# Nanobody design against ribosomal protein eL13

The target is large ribosomal subunit protein eL13 from a Candidatus Bathyarchaeota archaeon.

Target sequence: MSIKAVVYRGRRKRFGKGFSVGELKAAGLSVREALALKIPVDVRRRTSHEENIRVLREYIAIVSRKEGLKEPAPSIGSGGSD

Starting nanobody, numbered sequentially along the chain: QVQLVESGGGLVQAGDSLRLSCAASGLTSSITNMGWFRQAPGREREFVASISVSSGSTYGTDSVKGRFAISRDNAKNTMYLQMNSLKPEDTAVYYCAALQRLSSGSYKLYWGQGTQVTVSS

Predicted starting complex, target first:
């Protein structure tokens, strides 16, 4: 399944149209950045669910790239870069 | 459409090293990024490290920098996490994750079953 936000209709959890602006902000994203990353955004939703924020953080983390120009190997400590 | 199988977990002493493997199978040609997450009991799953398939660029969370290294063997569709100088705080279930770009242009995130790493003092 694609990266999707959940919403609640009463007690039921469903996939919604997209992540709210509040959820994006909590995950450290602007709407512009979210759209560039192909994250669906619903600017009308005003709810903020922690599980959506967690999904956004996981997605951002796996796509994030910070390159050490000195690293032929992974930056996570293989050469003490960063 | 993508299956991920982690291996290499176990019980080790503080200061030891351990190497985790994640083998990807299925529609692997569309995987763009792979990474490792971990979840300790009673805590949320947290990011550890990731690698771009196309560029080989890597990124890791601050708590593992200097100790863990991520790499990938493209021919085998296998990602590795080399964990050095292990601490009891590294005790967790380690999950492999893979990001697939679909033909629609959207993305799908796949998860493995996890492998237990226990670091005793």
């Amino acid at each position: 399944m694609s990266i999707k936000a959940v919403v609640y209709r009463g007690r039921r959890k469903r996939f919604g149209k997209g992540f709210s602006v509040g959820e994006l902000k909590a995950a450290g994203l602007s709407v512009r950045e979210a759209l560039a990353l192909k994250i669906p955004v619903d600017v009308r939703r005003r709810t903020s669910h922690e599980e959506n924020i967690r999904v956004l953080r996981e997605y951002i983390a796996i796509v994030s790239r910070k390159e050490g120009l000195k690293e032929p190997a992974p930056s996570i400590g293989s050469g003490g870069s960063d | 459409q993508v299956q991920l199988v982690e291996s290499g977990g176990g019980l080790v002493q503080a200061g030891d090293s351990l190497r985790l493997s994640c083998a990807a199978s299925g529609l692997t040609s569309s995987i763009t990024n792979m990474g490792w997450f971990r979840q300790a009991p009673g805590r949320e799953r947290e990011f550890v490290a990731s690698i771009s398939v196309s560029s080989g660029s890597t990124y890791g969370t601050d708590s593992v920098k200097g100790r863990f290294a991520i790499s990938r063997d493209n021919a085998k569709n296998t990602m590795y996490l080399q964990m050095n100088s292990l601490k009891p705080e590294d005790t967790a279930v380690y999950y492999c994750a893979a990001l697939q770009r679909l033909s629609s242009g959207s993305y799908k995130l796949y998860w493995g079953q996890g492998t237990q790493v226990t670091v005793s003092s």

All structures and binding changes described here are computational predictions rather than experimental observations.

## 1. Tyr59Trp and Lys108Tyr

If Tyr59Trp and Lys108Tyr are made, binding to the target is likely to be poorer. In the parent sequence, binder Tyr59 in CDR2 grazes target Ser64, Lys66 and Ile76, while Lys108 in CDR3 rests against target Met1. The mutant has no reliable placement on the target, so neither edit can be singled out, and both are dropped.

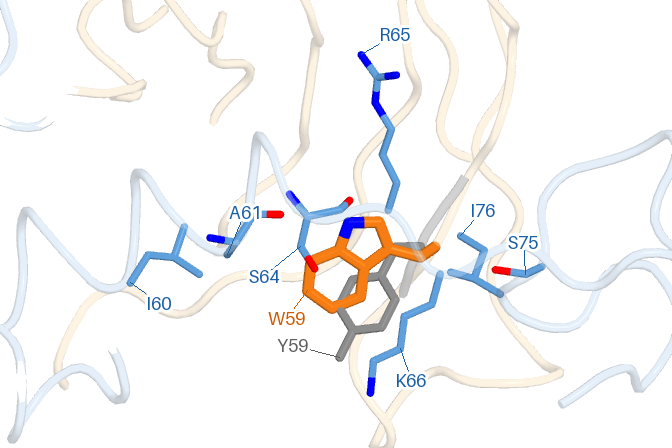
Tyr59Trp overlaid on the parent pose near target Ser64, Lys66 and Ile76, with the old side chain gray, the new one orange and target residues blue. Only one of the repeated predictions is pictured each time, with dashes for its possible hydrogen bonds; a bond that most other predictions lack is treated as absent in the text.

## 2. Ser50Val and Thr58His

With the parent sequence as the baseline, Ser50Val with Thr58His lowers predicted affinity. Both positions lie in CDR2, where Ser50 sits against target Ile62 and Thr58 skims target residues Ala73 to Ile76. Either larger side chain might crowd the interface, but the mutant's pose is too uncertain to tell. The parent sequence stays.

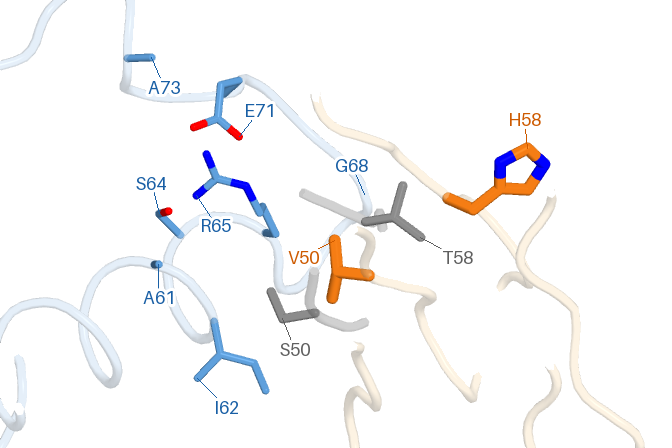
Thr58His and Ser50Val with target Ala61, Ile62, Ser64 and Ala73.

## 3. Met34Val and Gly35Met

If the binder undergoes Met34Val and Gly35Met, its complex is expected to form less readily. Both original CDR1 residues lightly touch target Ile62, and the mutant finds no dependable pose. Methionine may need room that glycine leaves free, although shortening residue 34 could also disturb the nanobody's core. Neither edit is kept.

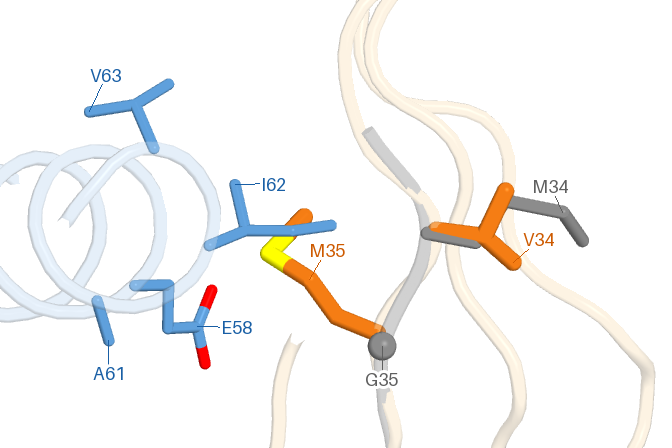
Gly35Met and Met34Val overlaid on the parent pose near target Glu58, Ala61, Ile62 and Val63.

## 4. Ser55Ala and Gly105Ser

The interaction made by the Ser55Ala and Gly105Ser mutant keeps about the predicted strength of the parent sequence. Binder position 55 in CDR2 has no consistent target contact either way, and position 105 in CDR3 only brushes target Lys38 in both versions. The pose moves, but these peripheral sites appear to tolerate small edits. The parent sequence is retained.

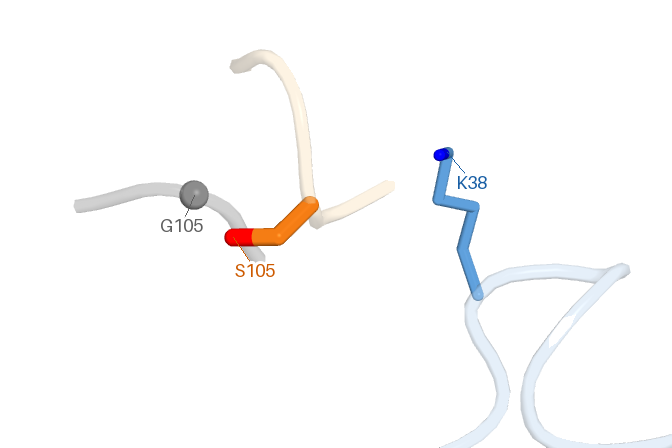
Gly105Ser beside target Lys38.

## 5. Asn33Gln

Predicted binding by the Asn33Gln mutant trails that of the parent sequence. Asn33 in CDR1 lies against target Ile62 and hydrogen-bonds to its backbone. Glutamine carries the same amide one carbon farther out, and the complex can no longer be placed with confidence. This suggests that the hydrogen bond depends on reach as well as chemistry, and Asn33 stays.

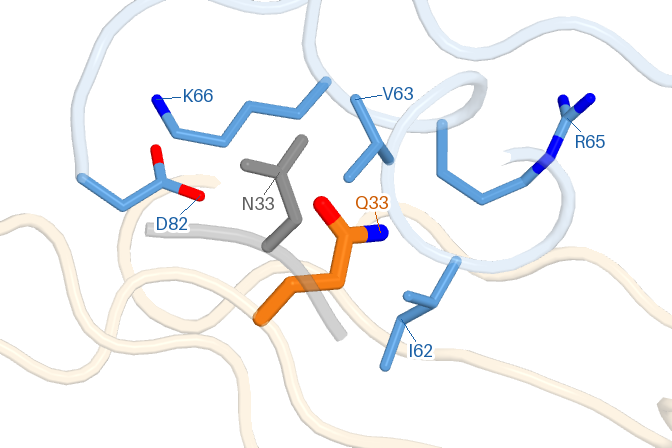
Asn33Gln with target Ile62, Val63, Arg65 and Lys66.

## 6. Leu99Tyr

Following Leu99Tyr, the binder is predicted to bind more weakly. Leu99 in CDR3 makes hydrophobic contact with Tyr59 and Val63 on a target helix. With tyrosine there, no clear binding arrangement emerges, perhaps because the longer, rigid ring does not fit against that helix. The edit is discarded.

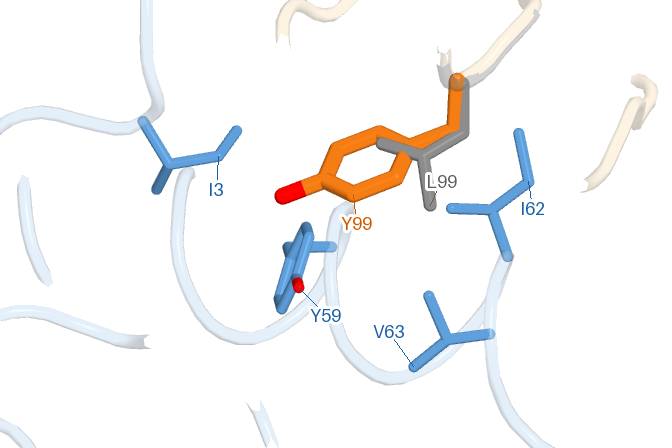
Leu99Tyr overlaid on the parent pose near target Ile3, Tyr59, Ile62 and Val63.

## 7. Lys108Tyr

If Lys108Tyr is made alone, binding is likely to be far poorer. Lysine leans on target Met1, whereas the tyrosine mutant has no trustworthy pose. A flexible, charged side chain may suit the target's N-terminus better than an aromatic ring. This edit could by itself explain the decline in mutant 1, which leaves the effect of Tyr59Trp open. Lys108 remains.

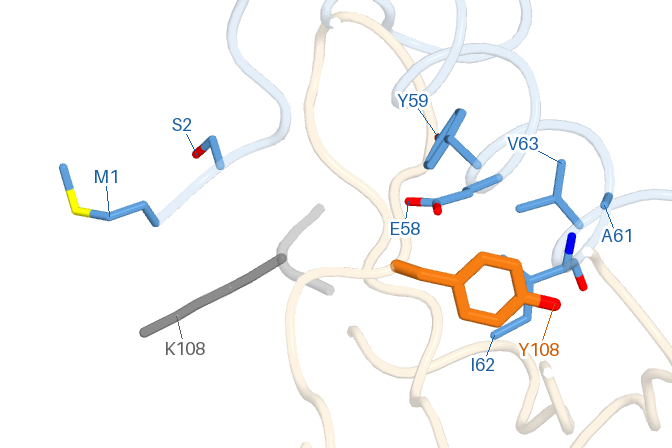
Lys108Tyr overlaid on the parent pose, with target Met1, Ser2, Glu58 and Tyr59.

## 8. Ser50Ala and Thr58Ile

With the parent sequence as the baseline, Ser50Ala with Thr58Ile leaves predicted affinity about level. Binder Ala50 preserves the contact with target Ile62, while Ile58 retains only a light touch on target Pro74. The pose shifts, bringing binder Tyr59 against target Ser64. Together with mutant 2, this hints that position 50 prefers a small residue, though position 58 changes in both. The parent sequence stands.

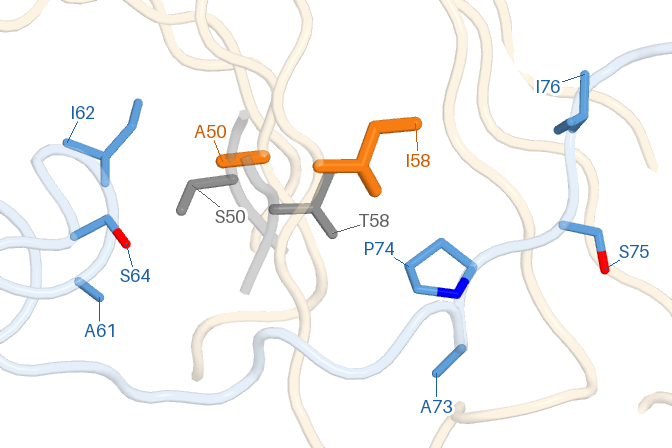
Thr58Ile and Ser50Ala with target Ile62, Ser64 and Pro74.

## 9. Gly35Ala and Ser106Arg

If the binder undergoes Gly35Ala and Ser106Arg, its complex is expected to form less readily. Gly35 has a glancing contact with target Ile62, as Ser106 in CDR3 does with target Ser2. The mutant's placement is unresolved. Even a methyl group may be too much at position 35, but the bulky, charged arginine could equally be responsible. Both edits are dropped.

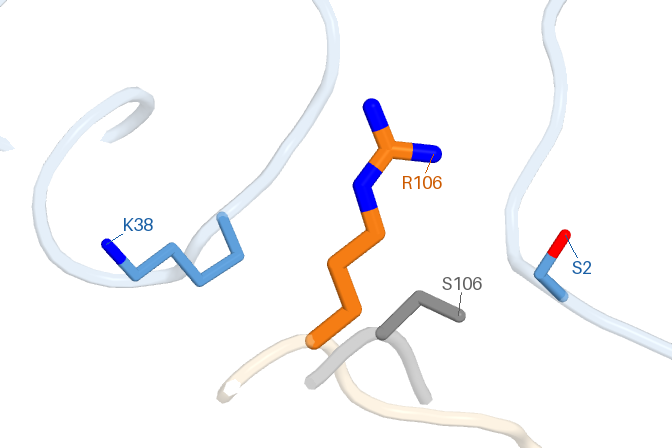
Ser106Arg with target Ser2 and Lys38.

## 10. Ser52Trp and Leu99Arg

The interaction made by the Ser52Trp and Leu99Arg mutant loses predicted strength against the parent sequence. Ser52 in CDR2 has no lasting target contact, while Leu99 meets target Tyr59 and Val63. No convincing pose remains. Arginine may be too long and polar for that patch, echoing the larger residue in mutant 6, although tryptophan's contribution is unknown. Neither edit is kept.

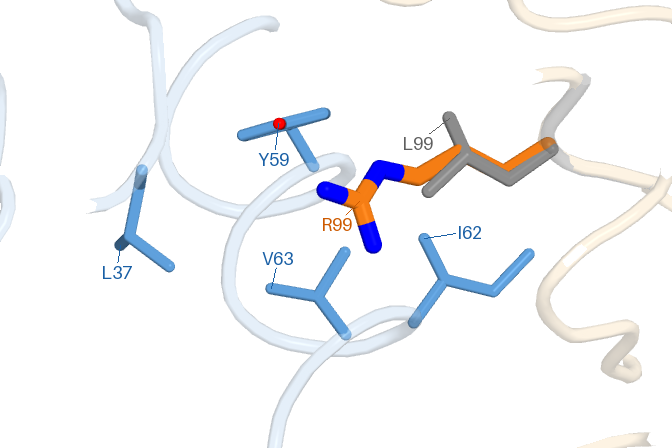
Leu99Arg overlaid on the parent pose near target Leu37, Tyr59, Ile62 and Val63.

## 11. Asn33Leu and Gly35Arg

Modelled binding by the Asn33Leu and Gly35Arg mutant falls behind that of the parent sequence. Leucine cannot make asparagine's side-chain hydrogen bond to the backbone of target Ile62, and arginine adds bulk and charge where glycine just reaches that same residue. Either could explain why the mutant lacks a well-defined pose. The parent sequence is unchanged.

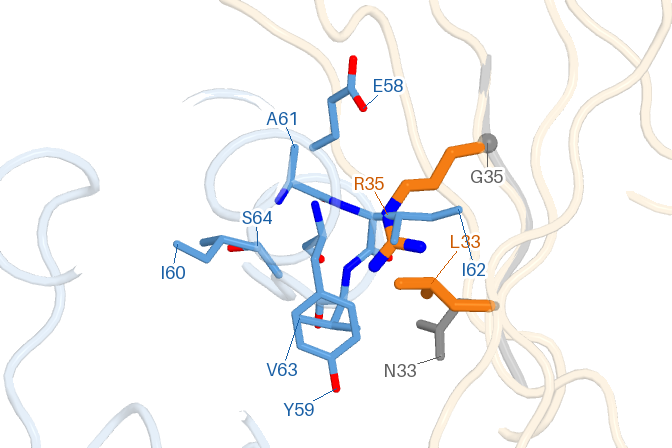
Asn33Leu and Gly35Arg overlaid on the parent pose beside target residues Glu58 to Ser64.

## 12. Gly35Thr and Ser106Asn

Following Gly35Thr and Ser106Asn, the binder is predicted to bind more weakly. The original residues make faint contact with target Ile62 and Ser2, respectively, and the mutant cannot be positioned reliably. Methionine, alanine, arginine and threonine at position 35 all accompany a decline, suggesting that Ile62 needs the space glycine leaves, though none is tested alone. Both edits are discarded.

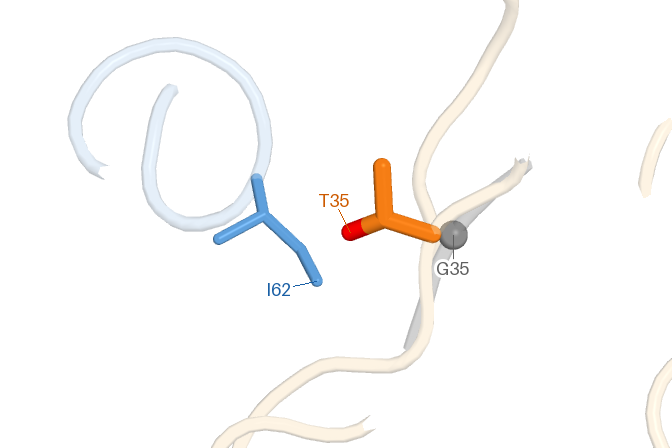
Gly35Thr overlaid on the parent pose beside target Ile62.

## 13. Tyr107Ala

If Tyr107Ala is made, binding to the target is likely to be better. Tyr107 in CDR3 lies against target Lys38 and Tyr59 and forms a backbone-to-backbone hydrogen bond with target Ile3. Alanine keeps that bond and nestles against Ile3 itself. As the pose shifts, binder Arg101 gains a hydrogen bond to target Tyr59, and Lys108 meets target Ser2. Removing the ring probably lets the loop settle more favorably. This mutant becomes the parent sequence.

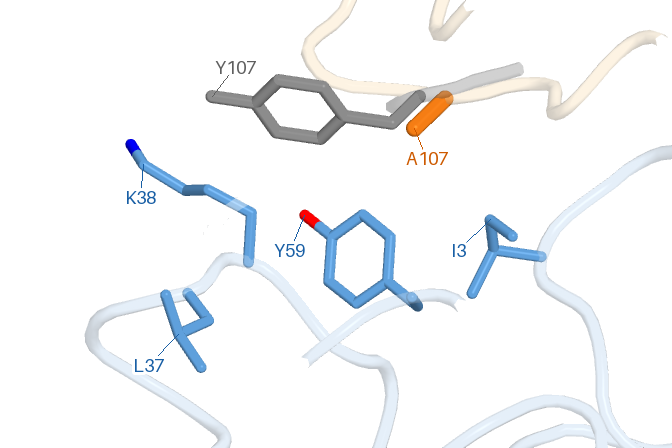
Tyr107Ala with target Ile3, Leu37, Lys38 and Tyr59.

## 14. Tyr59Trp and Leu99Gly

With the new parent sequence as the baseline, Tyr59Trp with Leu99Gly raises predicted affinity. Binder residue 59 trades contact with target Glu67 for light touches on Ala61, Ser64, Pro72 and Ile76. Leu99 presses on target Tyr59 and Ile62, whereas Gly99 only skims these and Val63.

In the shifted pose, binder Asn33 gains packing against target Ile62 and Val63, and Arg101 against target Leu37. Binder Phe37 loses contact with target Ala61, and Arg101 loses its hydrogen bond to target Tyr59. Glycine may make room for the helix, consistent with the declines seen with larger residues at position 99, but the two edits cannot be separated. Both are carried forward.

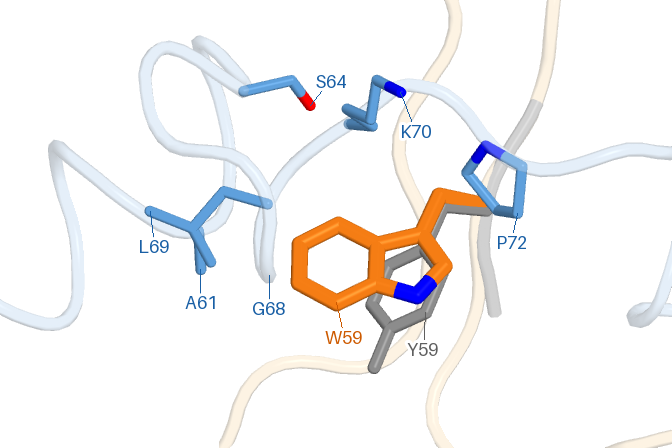
Tyr59Trp, with the previous binder overlaid on the new pose, near target Ala61, Ser64, Leu69 and Pro72.

## 15. Leu102Phe and Tyr110Pro

If the binder undergoes Leu102Phe and Tyr110Pro, its complex is expected to form much less readily. In CDR3, Leu102 grazes target Lys38 and Tyr110 grazes target Met1. The mutant has no credible pose. Proline restricts the backbone and might distort the stretch that meets the target's N-terminus, though phenylalanine's bulk may also matter. Neither edit is kept.

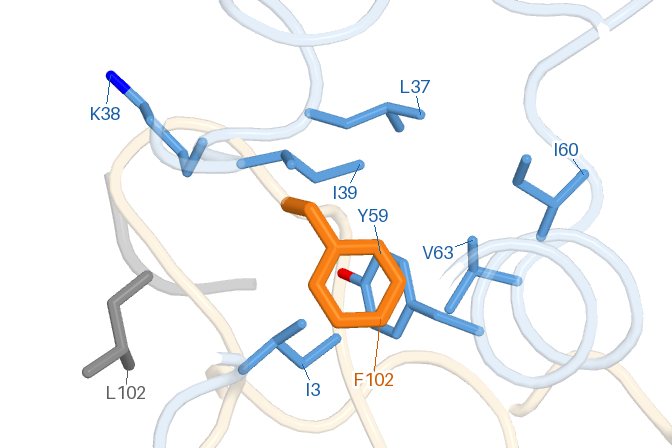
Leu102Phe overlaid on the parent pose near target Leu37, Lys38, Ile39 and Tyr59.

## 16. Leu102Asn and Tyr110Trp

The interaction made by the Leu102Asn and Tyr110Trp mutant gains greatly in predicted strength over the parent sequence. Asn102 gives up leucine's slight contact with target Lys38, and Trp110 touches target Met1 as lightly as tyrosine does. The pose shifts: binder Arg101 gains contact with target Val63, while Ser103 loses a backbone hydrogen bond to target Lys38. These contacts do not explain so large a gain, and neither edit is isolated. Both are kept.

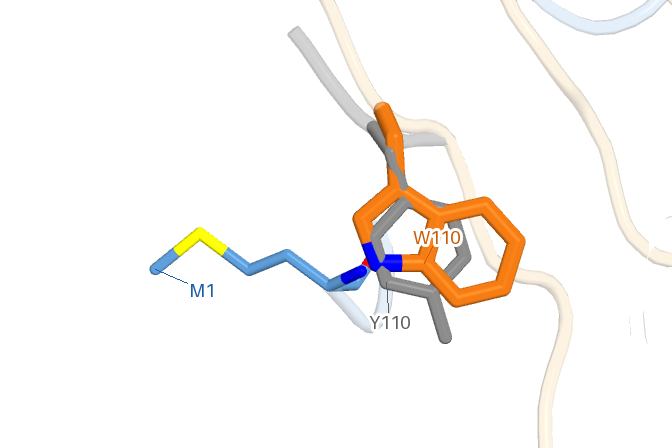
Tyr110Trp beside target Met1.

## The final design and what the target favors

Mutant 16 is the best design overall. It carries Tyr59Trp, Leu99Gly, Leu102Asn, Tyr107Ala and Tyr110Trp, has a confidently modelled interface, and is predicted to bind far better than the starting nanobody.

Final sequence: QVQLVESGGGLVQAGDSLRLSCAASGLTSSITNMGWFRQAPGREREFVASISVSSGSTWGTDSVKGRFAISRDNAKNTMYLQMNSLKPEDTAVYYCAAGQRNSSGSAKLWWGQGTQVTVSS

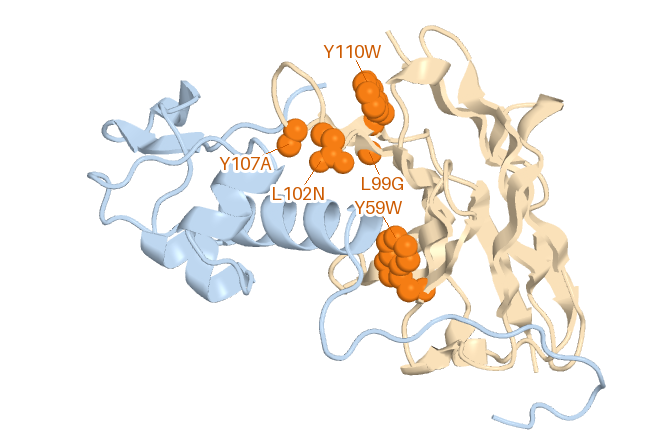
The whole final complex, with the target pale blue, the binder pale orange and side chains that differ from the start as orange spheres.

The predictions favor a binder that cradles the target helix from Glu58 to Val63. Short polar side chains, binder Asn33 and Ser50, hydrogen-bond to the backbone of target Ile62. Framework aromatics supply the surrounding surface: Phe37 against target Glu58 and Ile62, Phe47 against Ala61 and Leu69, and Trp111 against Glu58. Binder Arg45 forms a salt bridge with target Glu58, the long side chain of Arg101 spans target Leu37 and Val63, and Trp59 lies against target Ser64 and Arg65. These framework positions and Arg101 are never edited, so their roles rest on the modelled structure alone.

At the target's N-terminus, the predictions favor backbone pairing with CDR3. Binder Ala107 hydrogen-bonds to the backbones of target Ile3 and Lys38, hydrophobic Leu109 pairs with target Met1, and flexible Lys108 rests on Met1 and Ser2. A small residue at binder position 107 is the one improvement shown by a single edit. Glycine at 35 and 99, asparagine at 102 and tryptophan at 59 and 110 have support only from paired edits.

The predictions argue against lengthening binder Asn33 and against tyrosine at 99 or, especially, 108. Less certainly, they disfavor any side chain at 35, arginine at 99, and phenylalanine at 102 combined with proline at 110. Overall, this target appears to favor a binder that leaves room for its helix and keeps backbone hydrogen bonds within reach.